A binder for this Streptomyces alpha/beta hydrolase faces a mixed chemical problem. The site combines a strand, whose backbone offers hydrogen bonds, with helices and loops bearing both nonpolar and charged side chains, and one small fold must accommodate them all.

Target sequence: MESSVFRYPLHVRHPAPLEALRAEIRRLRHHGAEHIGVIGFSAGGHLAGLAALAPGAALDASVQFAVLGYAITSMETETYRPARMILLGEDASPDQRRATSLDALVTPSAPPFFLWHTAEDSYVPPEHTYRLAAALAAHDFPHTVHVFAHGPHSLGLARRAGEAAAWTSFAASWIAEQIHTPAG

Starting minibinder, 71 residues: MDYIIIPVRYYLDDDDDDDDVDDVIEEGREIARYFADELGGEVEEEVVDDDDDGDFFFFLIILIIPVPRRR

Here is the predicted structure of the unmutated complex.
């Protein structure tokens, strides 16, 4: 039978998902959280990136680091169409698309990013990762980028995906470094 | 405590099988458990309501890994 959680409709259009994530960040911060990081994949990677980069975060909703795997980053280039339609609607304006494109949102206050992708990803092209990495580099921001030669979209932990499986140990070590650095 | 939040978003049209949603959610749980084990935390789940926007569903599940600040 159905779960009541799955039957409680809310609008999924931007900014509602971001507002929900930011409310949770504030809740944790009000309970004493200091470092709050986000890890997201694919469409969840886009949302994690918005939490890190989109304007309107007060200090209590700030994100201290972000890990994005095979993430949708741009709403202005070729992308998985259902994700854009759900988030922005069928007739999103160029301004709405730019306002939700992570590479266009990088500012001097961005937190450190860890990005990974595969070159063979045919659902979310690795261009998404390249665009965000280029924007971070243009602002001299700390970032790590791994693009592995092989593997399809949505590898998750990438356990049997050859070189891509290494992303988990790289990310865990990187996260440990962020947690041991004073929040800035 | 420090926290890692893993927002699990999934897009599903009306014709898709609900089992695909469960697979995405379980993948998110596996990722959260991996990092909780590696970083010395636990996994907590926060479920933010789904929304039905015509032919599409959206789920936002927030998986939280509370990590001890220092050993």
């Amino acid at each position: 039978m159905e779960s009541s959680v799955f039957r409680y409709p809310l609008h999924v259009r931007h900014p509602a998902p971001l507002e929900a994530l930011r409310a949770e960040i504030r809740r944790l911060r009000h309970h004493g959280a200091e470092h709050i990081g986000v890890i997201g994949f694919s469409a969840g990677g886009h949302l994690a990136g918005l939490a890190a980069l989109a304007p309107g975060a007060a200090l209590d909703a700030s994100v201290q680091f972000a890990v994005l795997g095979y993430a949708i980053t741009s709403m202005e280039t070729e992308t998985y169409r259902p994700a854009r339609m759900i988030l922005l609607g069928e007739d999103a304006s160029p301004d709405q698309r730019r306002a939700t494109s992570l590479d266009a949102l990088v500012t001097p206050s961005a937190p450190p990013f860890f990005l990974w992708h595969t070159a063979e990803d045919s659902y979310v092209p690795p261009e998404h990762t390249y665009r965000l990495a280029a924007a971070l580099a243009a602002h001299d921001f700390p970032h790590t980028v791994h693009v592995f030669a092989h593997g399809p979209h949505s590898l998750g932990l990438a356990r049997r995906a050859g070189e891509a499986a290494a992303w988990t140990s790289f990310a865990a070590s990187w996260i440990a470094e962020q947690i041991h650095t004073p929040a800035g | 405590m420090d926290y890692i939040i893993i927002p699990v978003r999934y897009y599903l049209d009306d014709d898709d099988d609900d089992d695909d949603v469960d697979d995405v959610i379980e993948e998110g749980r596996e990722i959260a458990r991996y990092f909780a084990d590696e970083l010395g935390g636990e996994v907590e789940e926060e479920v933010v309501d789904d929304d039905d926007d015509g032919d599409f569903f959206f789920f936002l599940i927030i998986l939280i890994i509370p990590v001890p600040r220092r050993r």

The binder's first strand pairs with target His35, Gly37 and Ile39. Its helix lies against target Leu157, Ala172 and Ile175, and its third strand meets target Leu21 and Glu24. Throughout, residues belong to the binder unless labelled as the target's.

The structures and the effects of every swap are inferred by computation, not measured. Each candidate is made from the best design so far, called the reference, and its swaps are carried forward only if it improves on that design.

## Candidate 1

Swapping isoleucine 4 to tyrosine, arginine 9 to phenylalanine, glutamate 27 to arginine and leucine 39 to glycine sharply lowers predicted affinity. No reliable placement emerges, so the new contacts are unknown. Ile4 and Leu39 both cover target Ile175 in the reference, and glycine has no side chain to offer there, but any of the four swaps could contribute.

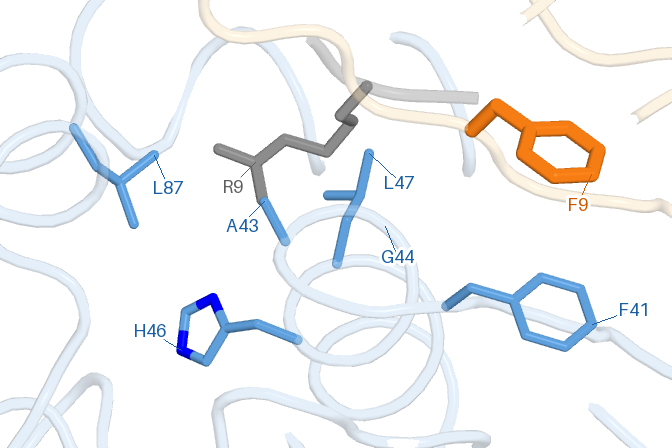
Arginine 9 to phenylalanine, with the old side chain gray, the new one orange, and target residues including Ala43, Gly44 and Leu47 blue. Only one of the repeated predictions is pictured each time, with dashes for its possible hydrogen bonds; only those that persist from model to model count as bonds in the text.

## Candidate 2

The predicted effect of aspartate 53 to glutamate is that binding gets neither stronger nor weaker. This loop position has no lasting contact with the target in either form, and the swap preserves its charge.

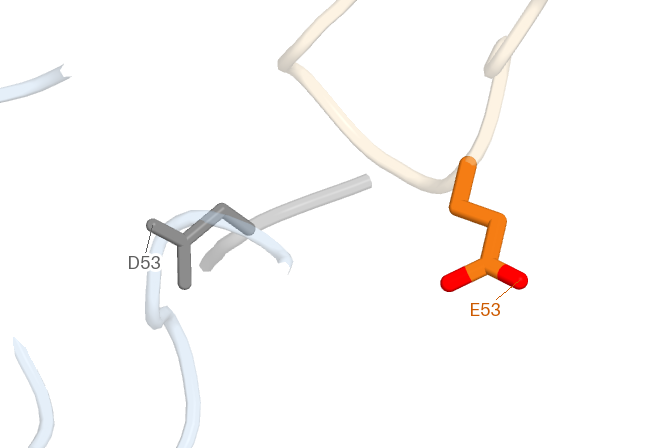
Aspartate 53 to glutamate, with the old binder overlaid on the new pose and no target residue near enough to draw.

## Candidate 3

Modelling arginine 9 to glutamine, leucine 39 to isoleucine, phenylalanine 59 to leucine and isoleucine 62 to leucine suggests essentially unchanged binding. Gln9 and Ile39 only graze the target where their predecessors pack against it. Leu62 keeps the contacts with target Leu21 and Glu24, while position 59 stays off the interface.

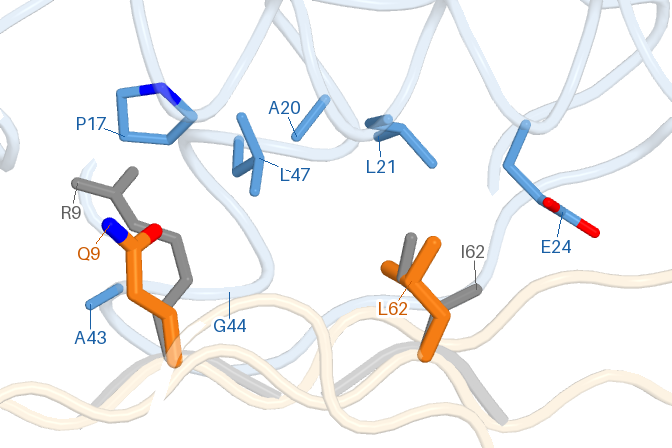
Arginine 9 to glutamine and isoleucine 62 to leucine, with target Leu21, Glu24, Gly44 and Leu47.

## Candidate 4

Carrying isoleucine 4 to leucine, arginine 9 to isoleucine, glutamate 46 to valine and aspartate 51 to threonine, the design is predicted to bind more strongly, and it becomes the reference.

On the first strand, Leu4 keeps target Ile39 and Ile175 and adds target Phe65. Ile9 meets target Pro17 and Ala43, whereas arginine brings a charge toward the nonpolar surface of target Gly44 and Leu47. On the second strand, Val46 gives up a salt bridge to target Arg27 but rests against target Glu24 without the former like-charge repulsion. Thr51 loses touch with target His11. Better nonpolar packing and charge matching may explain the gain, though no swap is isolated.

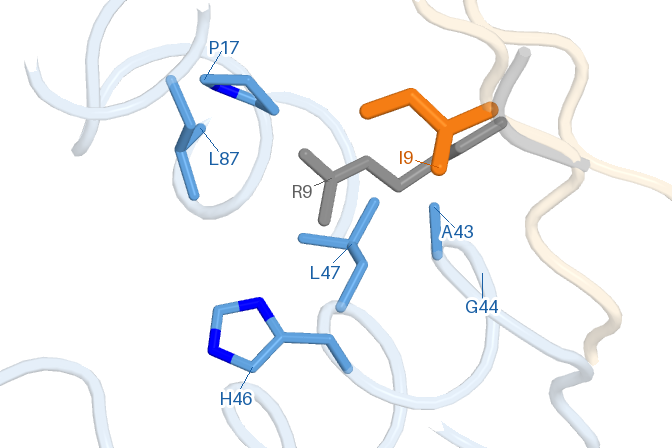
Arginine 9 to isoleucine, with target Pro17, Ala43, Gly44 and Leu47.

## Candidate 5

With valine 67 to isoleucine, the predicted interaction is reinforced, and this design becomes the reference. Both side chains reach from the third strand to target Ile179. The extra carbon may fill that nonpolar contact better, although no new partner appears.

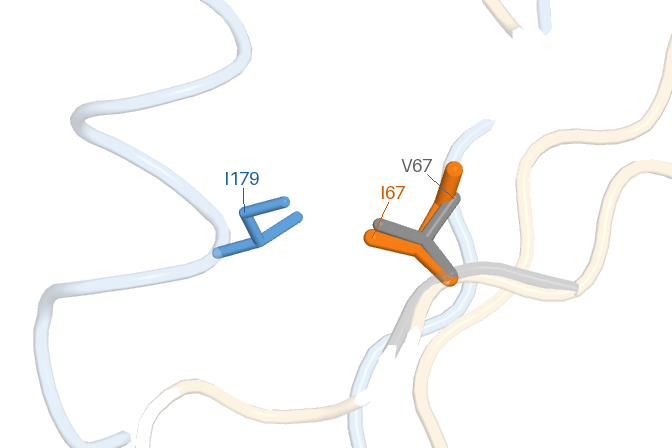
Valine 67 to isoleucine, beside target Ile179.

## Candidate 6

Methionine 1 to lysine weakens the expected affinity for the target. The terminal residue keeps its backbone hydrogen bond to target Glu34. Elsewhere, Arg69 loses its packing against target Glu34 and its hydrogen bond to target His35, and Leu60 leaves target Pro17. These losses may outweigh a hydrogen bond gained between Tyr34 and target Thr168.

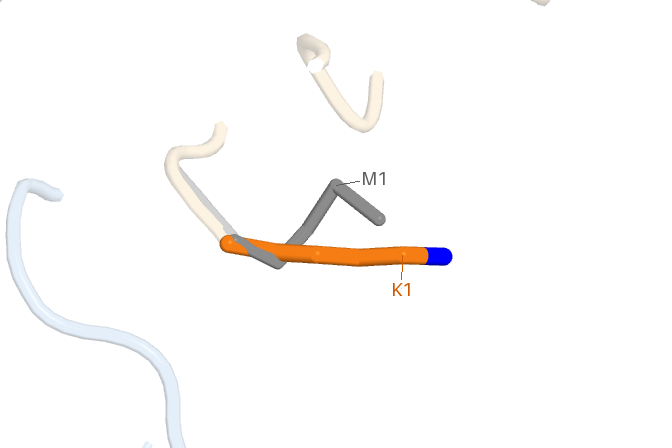
Methionine 1 to lysine, with no target residue near enough to draw.

## Candidate 7

Swapping isoleucine 9 to valine keeps predicted affinity about the same. Valine retains target Ala43 and exchanges target Pro17 for target Gly44 and Leu47, while Tyr11 and Phe56 pick up contacts. This patch appears to accept either branched nonpolar side chain.

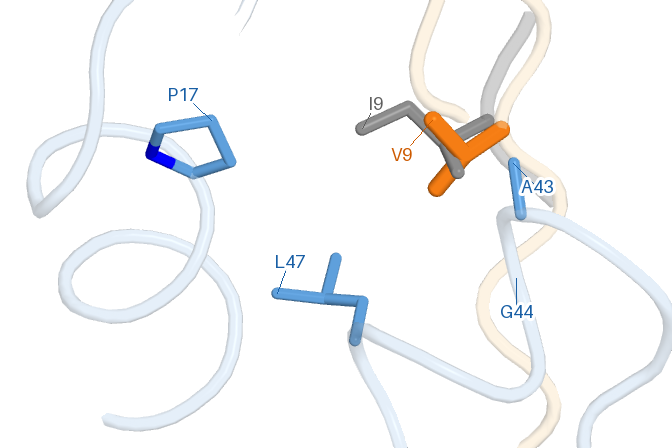
Isoleucine 9 to valine, with target Pro17, Ala43, Gly44 and Leu47.

## Candidate 8

The expected effect of aspartate 2 to leucine, proline 7 to tryptophan, glutamate 27 to glutamine and tyrosine 34 to methionine is that binding gets much weaker. Compact Pro7 fits against target Leu21, Leu47 and Ala48. Bulky tryptophan loses the last of these, and the binder shifts. On the helix, Gln27 bonds to the backbone of target Ser154 but lacks glutamate's hydrogen bonds to target Tyr70 and Gly156. Either change could matter, and the other swaps cannot be excluded.

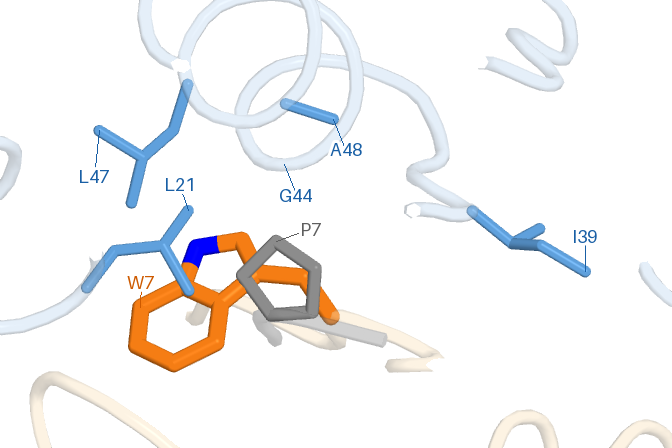
Proline 7 to tryptophan, with target Leu21, Gly44, Leu47 and Ala48.

## Candidate 9

Modelling isoleucine 6 to leucine, aspartate 13 to glutamate, isoleucine 31 to valine and phenylalanine 58 to isoleucine suggests far poorer binding. Val31 keeps the same partners, Leu6 adds target Phe41, and position 58 moves from target Val12 to target Tyr8. Yet the binder shifts, and Pro7 loses its nonpolar contacts. Mostly conservative swaps can apparently combine to unseat a residue that is itself unchanged.

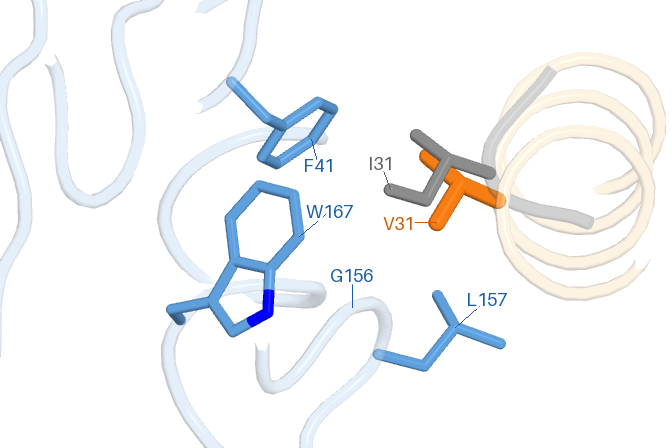
Isoleucine 31 to valine, with target Phe41, Gly156 and Leu157.

## Candidate 10

Carrying phenylalanine 35 to proline, the design is predicted to be a far weaker binder than the reference. Phe35 projects from the helix into a nonpolar patch formed by target Ile39, Trp167, Ala171, Ala172 and Ile175. With proline, the binder cannot be placed reliably. Proline removes the ring and lacks the backbone NH that a helix uses for hydrogen bonding, so both packing and fold may suffer.

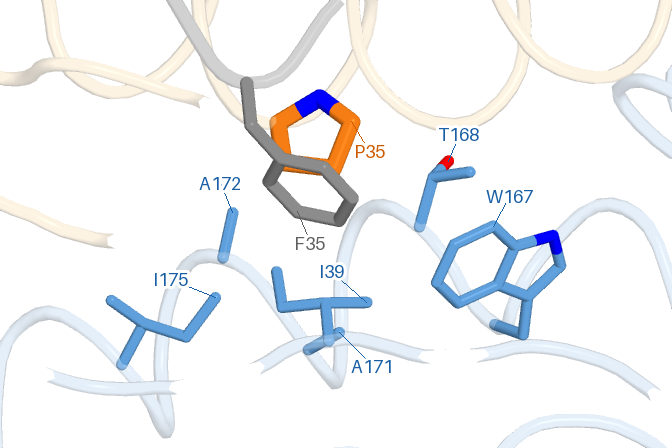
Phenylalanine 35 to proline, with target Ile39, Trp167, Ala171 and Ile175.

## Candidate 11

With proline 7 to valine, the predicted interaction is severely undermined. Valine gives up proline's packing and forms backbone hydrogen bonds with target Gly37 and Ile39, the partners of Ile5 in the reference. The binder shifts, and Met1 and Asp2 lose their hydrogen bonds to the target. Proline, which cannot donate a backbone hydrogen bond, may help fix the strand's register, meaning which residues pair with which.

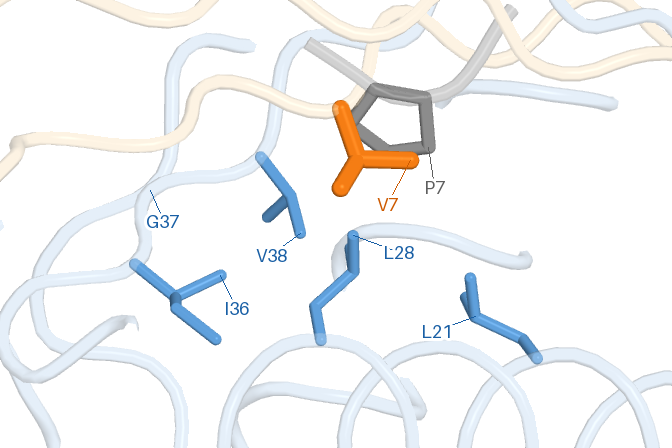
Proline 7 to valine, with the old binder overlaid on the new pose near target Leu21, Ile36 and Gly37.

## Candidate 12

Together, leucine 4 to histidine, isoleucine 5 to leucine, isoleucine 31 to alanine and phenylalanine 56 to methionine greatly weaken the expected affinity. The binder adopts a different pose. His4 lacks leucine's contacts with target Ile39, Phe65 and Ile175, and Leu5 loses the backbone pairing with target Ile39. Ala31 merely brushes target Leu157, and Met56 finds other partners. The damage is too widespread to assign to one swap.

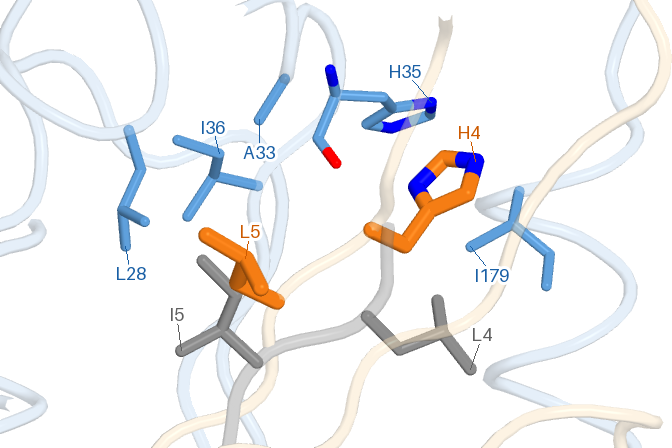
Isoleucine 5 to leucine and leucine 4 to histidine, with the old binder overlaid on the new pose near target Leu28, His35 and Ile179.

## Candidate 13

Swapping isoleucine 62 to arginine sharply lowers predicted affinity. Isoleucine lies against target Leu21 and Glu24, but arginine holds no stable contact, despite the nearby acid. The binder shifts, and Pro7 and Ile9 lose some packing. Since leucine is tolerated in candidate 3, this position seems to call for a medium-sized nonpolar side chain.

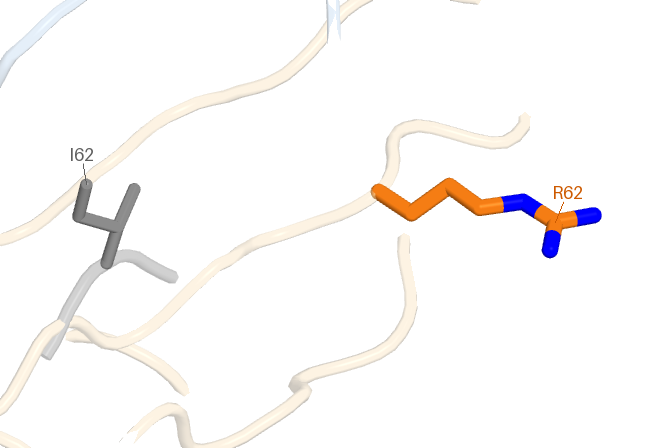
Isoleucine 62 to arginine, with the old binder overlaid on the new pose and no target residue near enough to draw.

## Candidate 14

The predicted effect of phenylalanine 35 to glutamine is that binding gets weaker. Glutamine only skims the patch that the ring fills, and Leu39 loses target Ile175. Glutamine suits a helix, so the result suggests that the nonpolar packing matters in itself, with proline's larger penalty reflecting added backbone disruption.

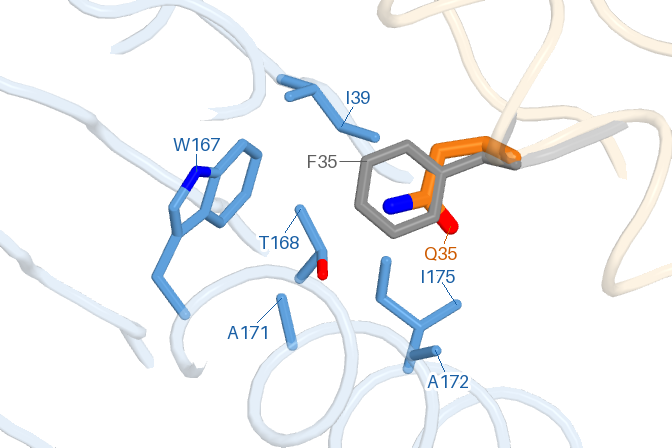
Phenylalanine 35 to glutamine, with target Ile39, Trp167, Ala172 and Ile175.

## Candidate 15

Modelling tyrosine 3 to tryptophan, glutamate 27 to valine, isoleucine 31 to leucine and phenylalanine 35 to histidine suggests far poorer binding. No dependable pose is available to explain why. The swaps enlarge the ring beside target Leu28 and Ala33, remove Glu27's hydrogen-bonding group, reshape position 31 and make position 35 more polar, all at once.

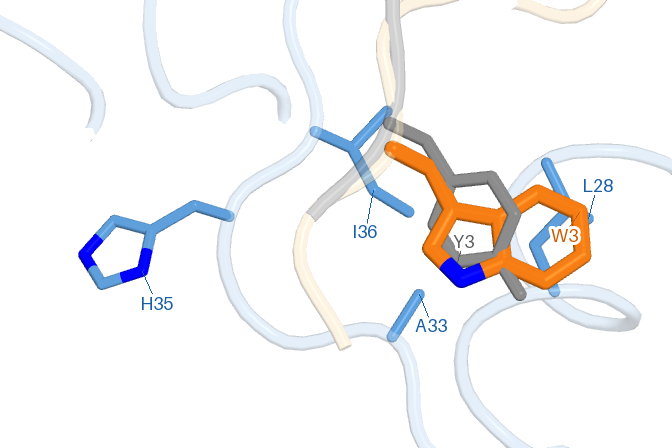
Tyrosine 3 to tryptophan, with target Leu28, Ala33 and His35.

## Candidate 16

Carrying aspartate 2 to proline, leucine 4 to isoleucine, isoleucine 6 to alanine and phenylalanine 56 to arginine, the design is expected to bind about as well as the reference. Ile4 keeps leucine's partners, Ala6 still meets target Ile39, and Pro2 retains target Ile179. Arg56 disengages, but Phe57 takes over the contact with target Val12, which may compensate.

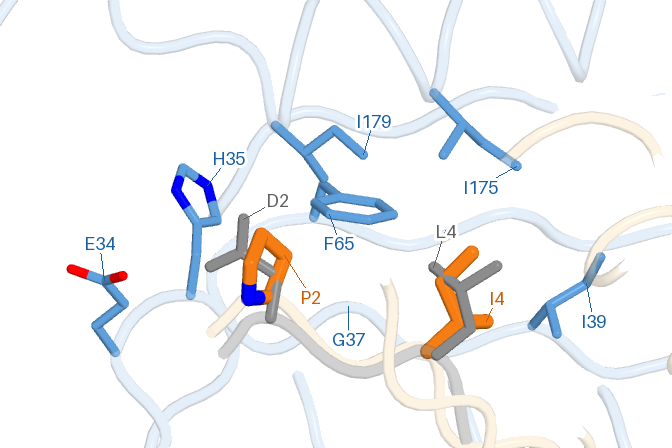
Leucine 4 to isoleucine and aspartate 2 to proline, with target Ile39, Phe65, Ile175 and Ile179.

## Candidate 17

With aspartate 2 to phenylalanine, glutamate 30 to glutamine, aspartate 49 to glutamate and arginine 69 to alanine, the predicted interaction is undermined. Positions 30 and 49 remain marginal, and Phe2 removes a like charge near target Glu34. However, positions 2 and 69 lose hydrogen bonds to target His35, and target Glu34 loses both its salt bridge to Arg69 and its backbone bond to Met1. These polar losses plausibly account for the decline.

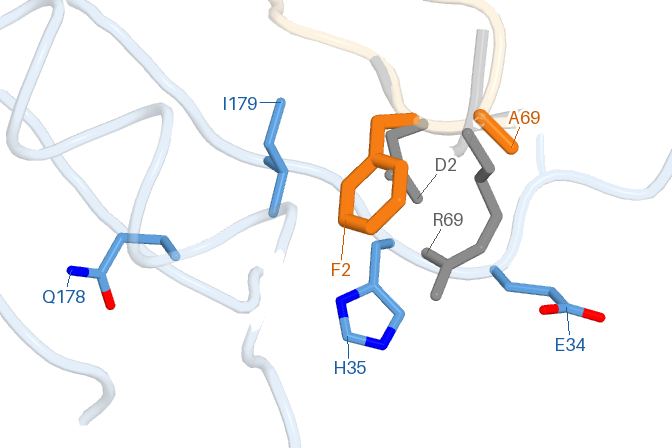
Aspartate 2 to phenylalanine and arginine 69 to alanine, with target Glu34, His35 and Ile179.

## Candidate 18

Together, leucine 4 to isoleucine, proline 7 to isoleucine, phenylalanine 56 to histidine and phenylalanine 58 to isoleucine weaken the expected affinity. Ile7 pairs with target Gly37 and Ile39, while Ile5 moves along to target His35 and Ile4 to target His35 and Ile179. The resemblance to candidate 11 suggests another slip in register, although the other swaps may contribute.

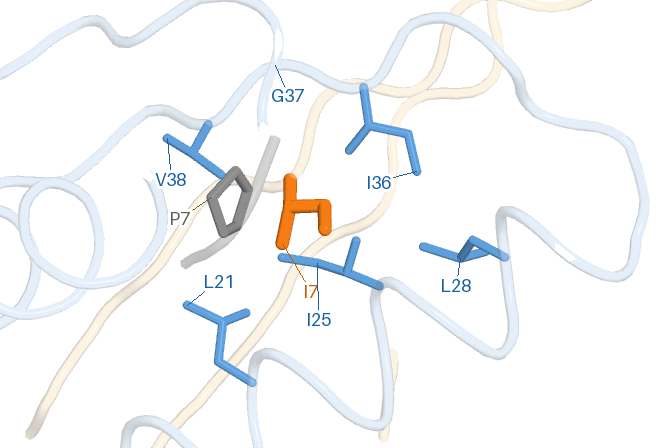
Proline 7 to isoleucine, with the old binder overlaid on the new pose near target Leu21, Leu28, Ile36 and Gly37.

## What the predictions favor

The best design is candidate 5, which has a confidently predicted interface and differs from the start by Leu4, Ile9, Val46, Thr51 and Ile67.

Final sequence: MDYLIIPVIYYLDDDDDDDDVDDVIEEGREIARYFADELGGEVEEVVVDDTDDGDFFFFLIILIIPIPRRR

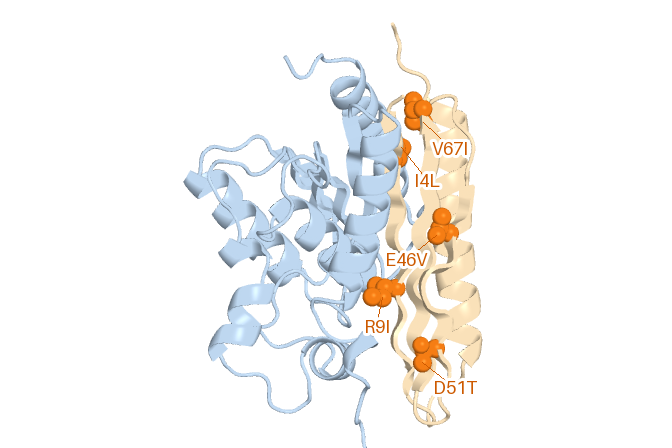
The final complex, with the target pale blue, the binder pale orange and the side chains that differ from the start as orange spheres.

The predictions favor a first strand held in register, with Tyr3 and Ile5 paired to the target backbone and Pro7 seated against target Leu21, Leu47 and Ala48. Branched nonpolar side chains suit positions 4 and 9. On the helix, the clearest preference is for phenylalanine at 35. The third strand does well with isoleucine or leucine at 62, and with isoleucine over valine at 67.

Evidence from combined swaps is less certain, but it supports keeping Ile31, the hydrogen bonds of Glu27, the salt bridge of Arg69 and an uncharged residue at 46 facing target Glu24. Positions 6, 53 and 56 tolerate at least some change. The predictions argue against replacing Pro7, and against proline or glutamine at 35, arginine at 62 and lysine at 1.